Designing a nanobody against PilW

The target is PilW, a type IV pilus biogenesis/stability protein from Plesiomonas: MGLCAMRAGKTQEAEGYLIRALKHEPAKGSRLMLLADNELKSGNRAQAQFMLATYDRVLPPSADSLWMHIRLAKINNQYSALNQYGQQLAREYPQSQRYQQFLANEY

The starting nanobody, numbered sequentially along its chain, is: QLQLVESGGGLVQAGGSMRLSCAASGTISSLSMGWHRQAPGKQRELVAKIILFNPTYDDSVKGRFTISRDNTKNTVYLQMNSLKVEDTAVYYCAATEIFSDKPEYWGQGTQVTVSS

The two are predicted to dock like this:
Amino acid sequence: MGLCAMRAGKTQEAEGYLIRALKHEPAKGSRLMLLADNELKSGNRAQAQFMLATYDRVLPPSADSLWMHIRLAKINNQYSALNQYGQQLAREYPQSQRYQQFLANEY
Amino acid sequence: QLQLVESGGGLVQAGGSMRLSCAASGTISSLSMGWHRQAPGKQRELVAKIILFNPTYDDSVKGRFTISRDNTKNTVYLQMNSLKVEDTAVYYCAATEIFSDKPEYWGQGTQVTVSS
């Protein structure tokens, strides 16, 4: 078994757990986005991306999940995606604190 | 109630290696696992943690220590290489629900003593 296959198996197990938890208790979505933000601040980009992708499979966009997309797009130098997520944040969550942070360039 | 039991500690010469094990009484695949240490007269500090599949390390041990987990054996490991006298401490295994703010389960600790 190669290293990539071993990682894929571990992420599949973790994904299954998170999906079941989010389906059972959707309010945990905001805590998952908090955890993803903390992972990103700690330099764990791949795990932050995994948490966000898992969130998106189960829950609709939120100000927090769009914020995570914006931050990851910035880190990954994906400026077209950054602009698109920023526009969505402005359109769908104009009263959110995350939009205020986006306007202040805190991403 | 999840129980954690550390083993593998002992006396080792500086520059040597040691592997700590943490056996859990139940399933750990959904938990964040970590190793903490407390040196005499010091506060307990995080050494390494593994959240889901990604490990992170305190700067003082990066490149020397490796955390790993075997979910089929409900066991977490800390491989410690290039040991220094300042690594002397009681090492504790800790577990946290992913959605919790702080570790909720602790082992009893295992002593690691690095002699010069």

All structures and outcomes described here are computed predictions that no measurement has verified.

1. Does a candidate with Ser30Ile in CDR1 and Phe53Leu in CDR2 outperform the starting nanobody at binding? No, it is predicted to underperform. Neither nanobody can be placed reliably on the target, so contacts cannot explain the difference. The starting design remains the parent, the best design so far and the one that receives the next mutations.

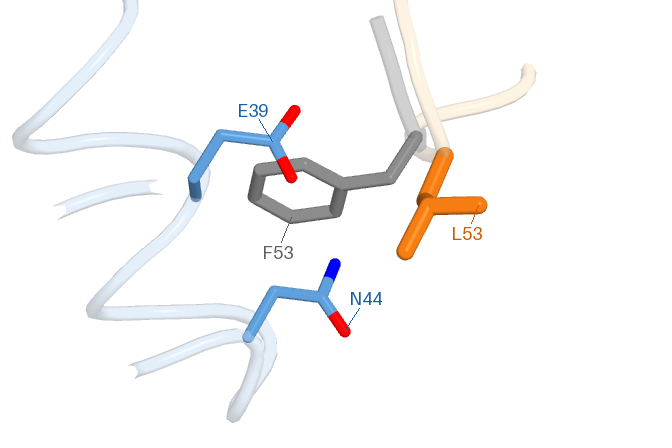
Phe53Leu near target Glu39 and Asn44, with the old binder laid onto the new pose, the old side chain gray, the new one orange and target residues blue. The close-ups each come from a single predicted structure, whose polar contacts are dashed; the text follows the consensus of the predictions, so the two can differ.

2. Is Asn54Ser, in CDR2, favourable or unfavourable for binding? Favourable, in the prediction. Where the parent has no dependable placement, Ser54 now lies against target Asn44 and Gln47 and forms a backbone hydrogen bond with Gln47. The shorter polar side chain may help the loop settle beside these amides. This candidate becomes the parent.

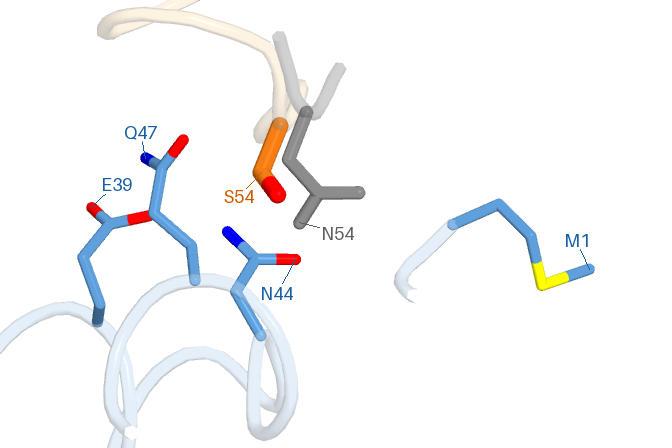
Asn54Ser with target Glu39, Asn44 and Gln47.

3. In which direction do Ile51Leu and Phe53Tyr, both in CDR2, shift affinity? Neither; predicted affinity is about the same. Both positions keep their backbone hydrogen bonds to target Gln47, and Leu51 adds contact with target Glu39 and Met51. Tyr53 stays against target Gln47 and Phe50 but trades Thr11 for packing and a backbone hydrogen bond with Arg7. These exchanges may balance out, and the parent is kept.

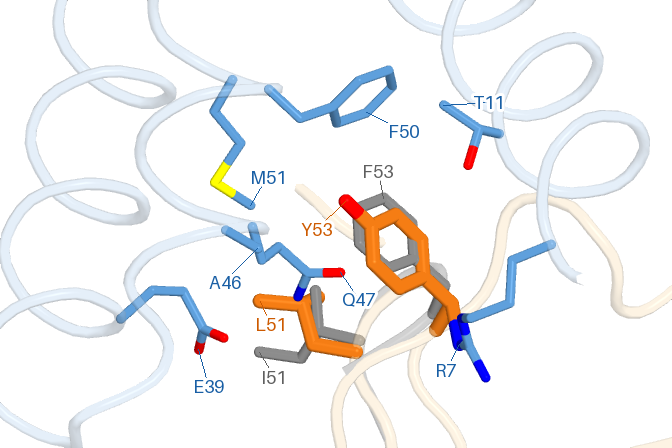
Ile51Leu and Phe53Tyr with target Arg7, Thr11, Glu39, Gln47, Phe50 and Met51.

4. Does the Asp101Ser candidate, changed in CDR3, outperform the parent? No, they are expected to bind alike. Asp101 forms a salt bridge with target Arg31, whereas serine makes no lasting contact. The bridge seems to add little, as often happens when water competes for charged groups. Asp101 stays.

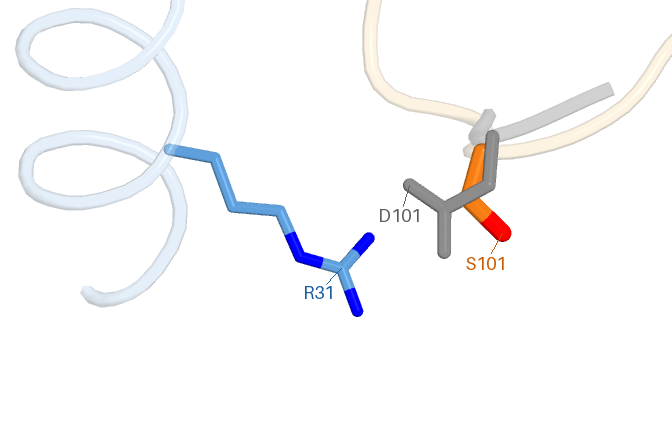
Asp101Ser with target Arg31.

5. Is Phe53Ile favourable or unfavourable for binding? It is predicted to be unfavourable. Isoleucine still touches target Thr11 and Phe50 and keeps the backbone bond to Gln47, but no longer packs against that glutamine. Binder Ser54 loses its own bond to Gln47, although binder Leu52 gains target Leu18 and Met51. A flat ring probably fits here better than a branched chain, and Phe53 is retained.

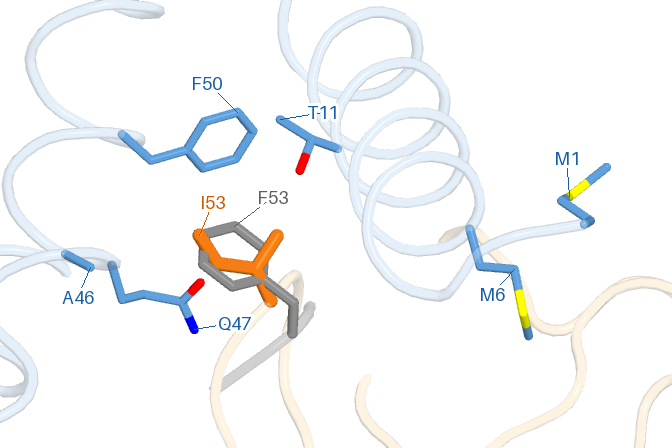
Phe53Ile with target Thr11, Ala46, Gln47 and Phe50.

6. Which way do Ser30Val in CDR1 and Pro55Tyr in CDR2 move affinity? Downward; predicted affinity drops sharply. In the parent, Ser30 rests against target Tyr17 and Pro55 has a backbone hydrogen bond with target Asn44. The candidate finds no reliable binding position and is set aside. Added bulk at either site could be responsible.

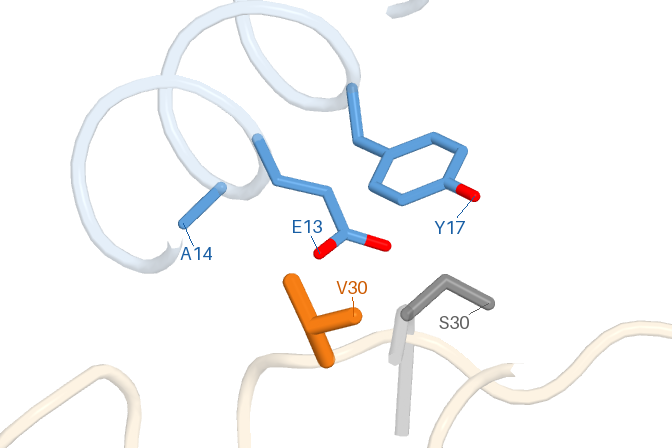
Ser30Val with target Glu13, Ala14 and Tyr17.

7. Does a candidate with Ile51Thr and Phe53Leu outperform the parent? No, its modelled binding is far worse. Both parent residues have backbone hydrogen bonds to target Gln47, and the ring of Phe53 meets target Thr11, Gln47 and Phe50. With the ring gone and position 51 more polar, the placement becomes uncertain. Either mutation may contribute, and neither is kept.

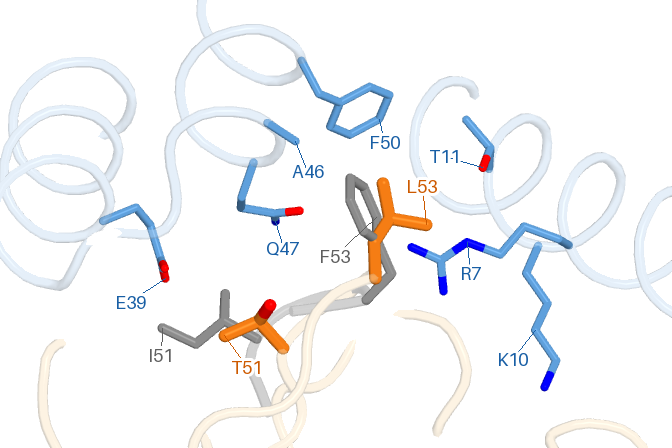
Ile51Thr and Phe53Leu with target Thr11, Glu39, Gln47 and Phe50.

8. Is Ile51Lys with Phe53Tyr favourable or unfavourable for binding? Strongly unfavourable, as computed. The parent's CDR2 contacts around target Gln47 and Phe50 give way to an ill-defined complex, so the parent stays. Candidate 3 differs only in having leucine at position 51, which points to lysine as the problem in this pair. Its charge may be costly where leucine can lie against target Met51.

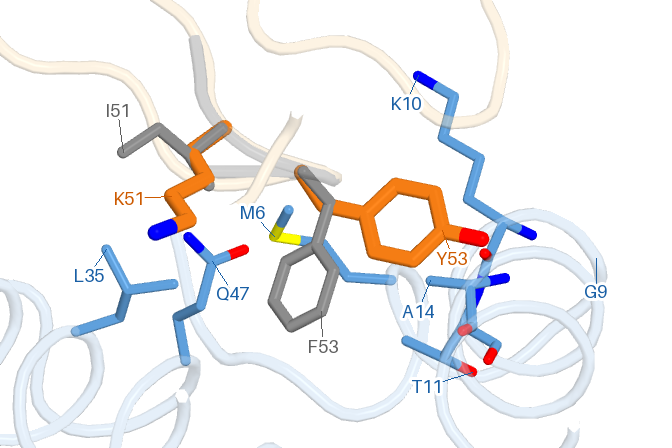
Ile51Lys and Phe53Tyr, with the candidate laid onto the earlier design's pose, near target Lys10, Thr11, Leu35 and Gln47.

9. In which direction do Leu31Tyr in CDR1 and Leu52Met in CDR2 shift affinity? Upward; affinity is expected to rise. Position 31 has no persistent target contact before or after. Met52 keeps leucine's contacts with target Ala14, Gln47 and Phe50, adding Leu18, Met51 and a backbone bond to Gln47, while binder Ile51 loses its bond to that residue. Binder Glu97 gains a hydrogen bond to target Tyr17, and binder Ile98 reaches target Leu18. Flexible methionine may suit this hydrophobic patch, but neither mutation is tested alone. Both pass into the new parent.

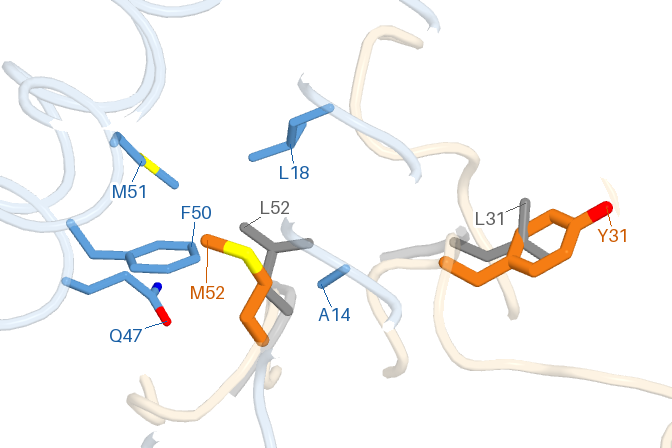
Leu31Tyr and Leu52Met with target Ala14, Leu18, Gln47, Phe50 and Met51.

10. Does Phe53Ile, made in this new parent, improve on its binding? No, it is predicted to underperform by a wide margin. The parent's ring sits among target Thr11, Ala46, Gln47 and Phe50, whereas the isoleucine candidate has no trustworthy placement. Hydrophobicity alone seems insufficient at this position, and phenylalanine stays.

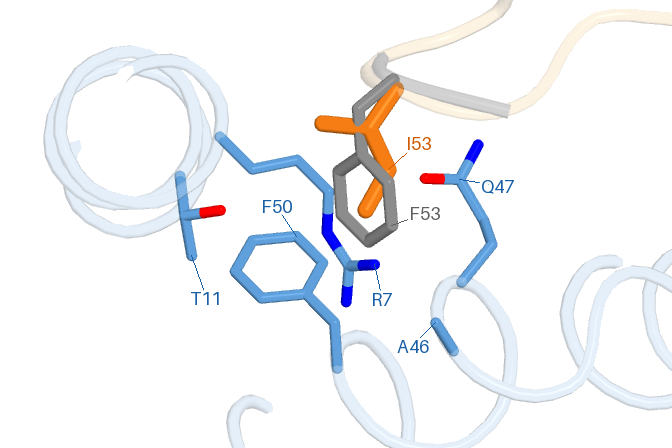
Phe53Ile with target Arg7, Thr11, Ala46, Gln47 and Phe50.

11. Are Phe53Leu and Asp101Ser together favourable or unfavourable? Highly unfavourable for predicted binding. The candidate gives up both the ring against target Phe50 and the charge that pairs with target Arg31, and no clear binding arrangement emerges. Since Asp101Ser alone looks neutral in an earlier parent, losing the ring is the likelier cause. Both mutations are dropped.

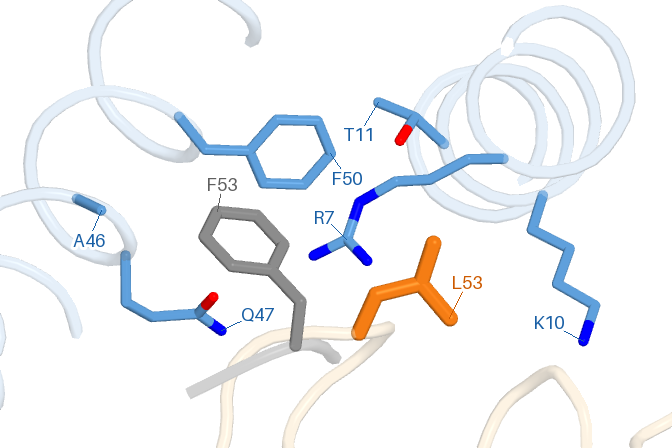
Phe53Leu with target Thr11, Ala46, Gln47 and Phe50.

12. Which way does Phe53Tyr alone move affinity? Steeply downward, in the prediction. Adding one hydroxyl leaves the nanobody without a dependable position, so the parent stands. That polar group may be hard to accommodate where phenylalanine meets target Thr11, Ala46 and Phe50. Tyrosine is tolerated in candidate 3, however, so its effect apparently depends on the other binder residues.

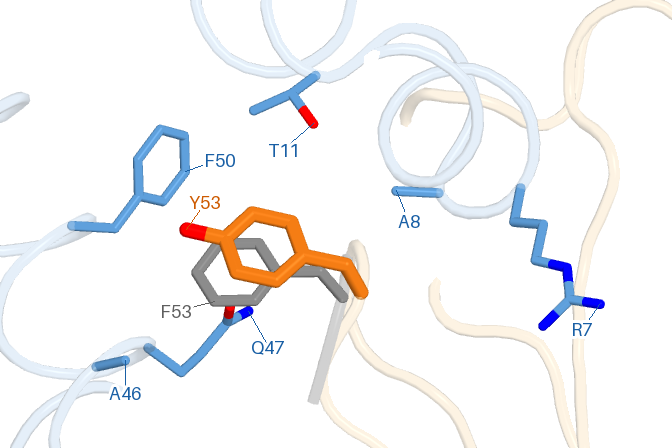
Phe53Tyr with target Arg7, Thr11, Ala46, Gln47 and Phe50.

13. Does a candidate with Met52Ile and Asp101Glu outperform the parent? Yes, it is predicted to bind better. Ile52 keeps target Ala14, Phe50 and the backbone bond to Gln47, but gives up packing with Leu18, Gln47 and Met51. Glu101 only grazes target Arg31, where aspartate forms a salt bridge, and binder Phe99 gains target Leu22. These changes are mostly losses and do not readily explain the improvement. Both mutations are carried forward.

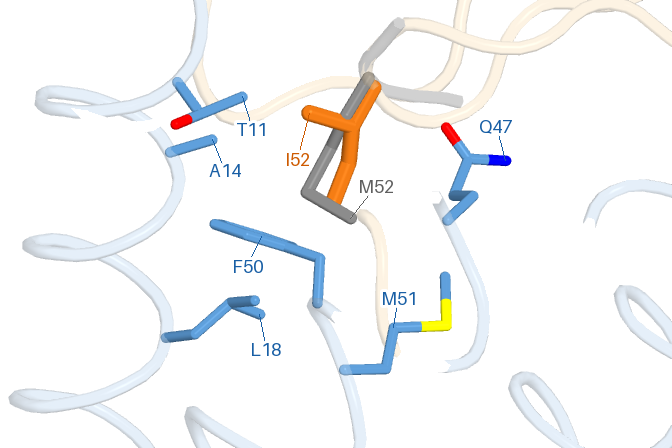
Met52Ile with target Ala14, Leu18, Gln47, Phe50 and Met51.

14. Is Ile52Leu with Phe53Ile favourable or unfavourable? Very unfavourable for modelled binding. Leu52 touches target Ala14, Gln47 and Phe50 but lacks the backbone bond to Gln47, which binder Ile51 picks up. Ile53 keeps its own bond yet leaves the ring's site for target Lys10. The other loops lose contacts with target Glu13, Tyr17 and Leu18, suggesting that a poor fit in CDR2 spreads across the interface. The parent is unchanged.

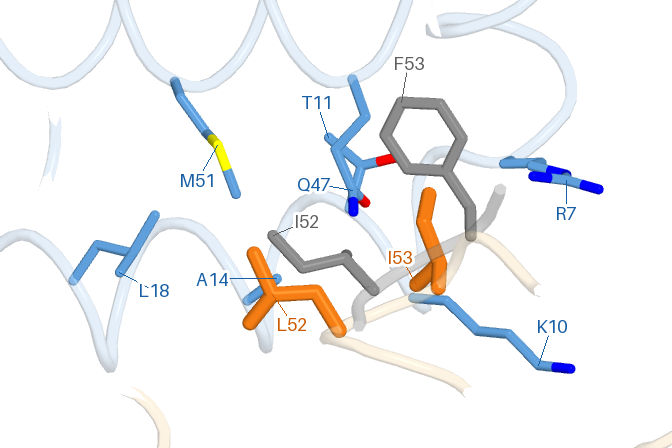
Ile52Leu and Phe53Ile with target Lys10, Thr11, Ala14 and Gln47.

15. In which direction do Ser54Asn and Glu101Asp shift affinity? Downward; it is expected to fall. Asp101 restores the salt bridge with target Arg31, and Asn54 matches serine's contacts with target Asn44 and Gln47. However, binder Ile51 loses target Glu39 and Met51, and binder Pro55 loses its backbone bond to target Asn44. Asparagine may disturb its neighbours, which would agree with candidate 2. Neither reversion is adopted.

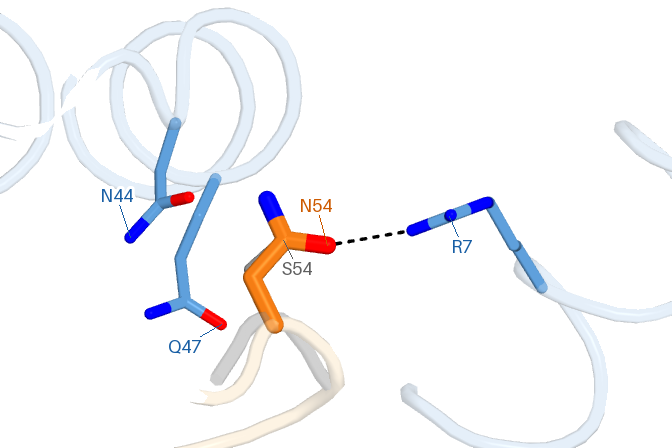
Ser54Asn with target Arg7, Asn44 and Gln47.

16. Does a candidate with Phe99Pro and Ser100Gly in CDR3 outperform the parent? No, its computed binding is much worse. Phe99 spans target Tyr17, Leu18, Ala21, Leu22, Lys28 and Arg31, and both parent residues form backbone hydrogen bonds with Arg31. Proline removes the aromatic ring and a backbone NH, while glycine loosens the loop. Either could explain why this candidate cannot be placed with confidence. The parent stays.

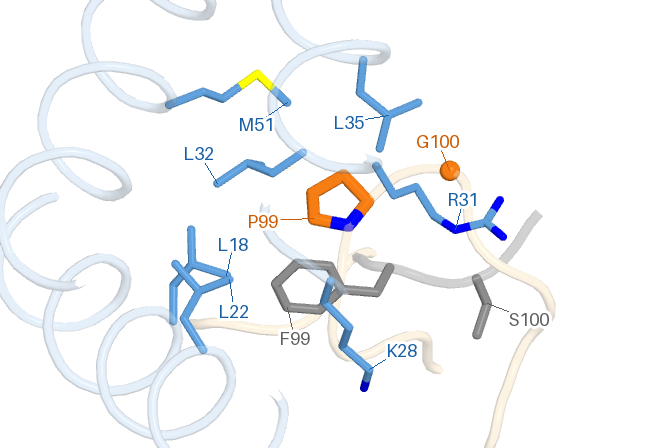
Phe99Pro and Ser100Gly with target Leu18, Leu22, Lys28 and Arg31.

17. Is Ser54Asn with Phe99Met favourable or unfavourable for binding? The prediction is strongly unfavourable. Met99 keeps the backbone bond to target Arg31 and touches Leu18, Lys28 and Leu32, but no longer packs against Tyr17, Ala21, Leu22 or Arg31. Asn54 retains serine's contacts, yet binder Pro55 again loses its bond to target Asn44, and binder Glu97 stops packing against target Tyr17. A slender chain probably covers this patch less well than a ring, though both mutations may contribute. Neither is kept.

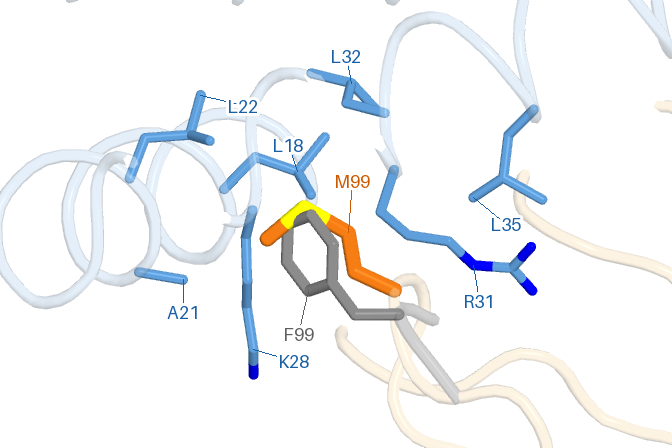
Phe99Met with target Leu18, Ala21, Leu22, Lys28, Arg31 and Leu32.

18. Which way do Ser29Phe in CDR1 and Pro55Gly in CDR2 move affinity? Upward; predicted affinity rises. Phe29 gives up serine's hydrogen bond to target Glu13 but still lies against it and also reaches Tyr17. Gly55 keeps the backbone bond to target Asn44, while binder Thr56 loses its hydrogen bond there and binder Ile52 trades target Ala14 for Met51. Aromatic packing, a more flexible loop or both may help. Both mutations are kept.

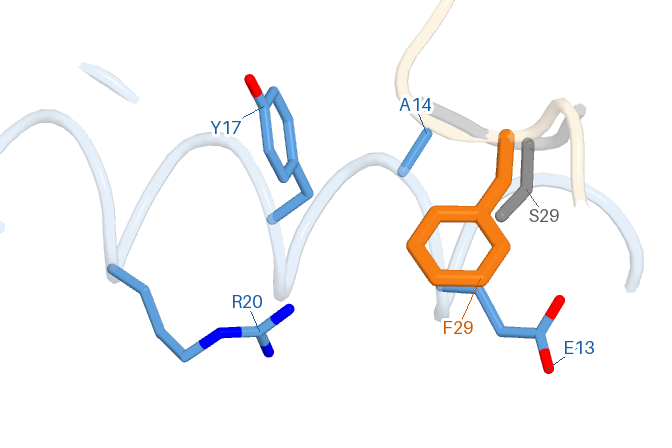
Ser29Phe with target Glu13, Ala14, Tyr17 and Arg20.

Candidate 18 is the best design overall, with a confidently modelled interface and far better predicted binding than the start. Relative to the starting nanobody, it carries Ser29Phe, Leu31Tyr, Leu52Ile, Asn54Ser, Pro55Gly and Asp101Glu.

Its sequence is: QLQLVESGGGLVQAGGSMRLSCAASGTIFSYSMGWHRQAPGKQRELVAKIIIFSGTYDDSVKGRFTISRDNTKNTVYLQMNSLKVEDTAVYYCAATEIFSEKPEYWGQGTQVTVSS

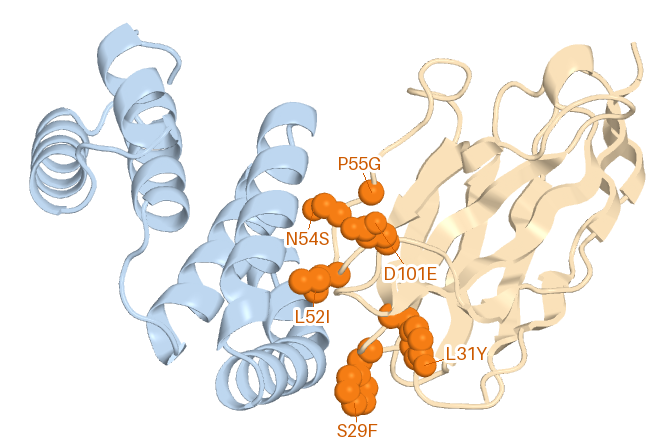
The whole final complex, with the target pale blue, the binder pale orange and side chains that differ from the start as orange spheres.

Against PilW, the predictions favour a CDR2 that makes backbone hydrogen bonds with target Gln47 and Asn44 while setting hydrophobic side chains against Phe50 and Met51. On the binder, that means nonpolar residues such as isoleucine at 51 and 52, phenylalanine at 53, serine at 54, and glycine or proline at 55. In CDR3, they favour phenylalanine at 99 over the target patch around Leu18, Ala21 and Leu22, with backbone bonds from binder positions 99 and 100 to target Arg31. A salt bridge from binder position 101 appears dispensable. Binder Phe29, Ser30 and Glu97 complete the interface around target Tyr17.

The predictions weigh against aliphatic residues at binder position 53, where even tyrosine is risky, and against lysine at 51 or asparagine at 54. On the less direct evidence of paired mutations, they also discourage removing the ring at 99 or enlarging positions 30 and 55 together.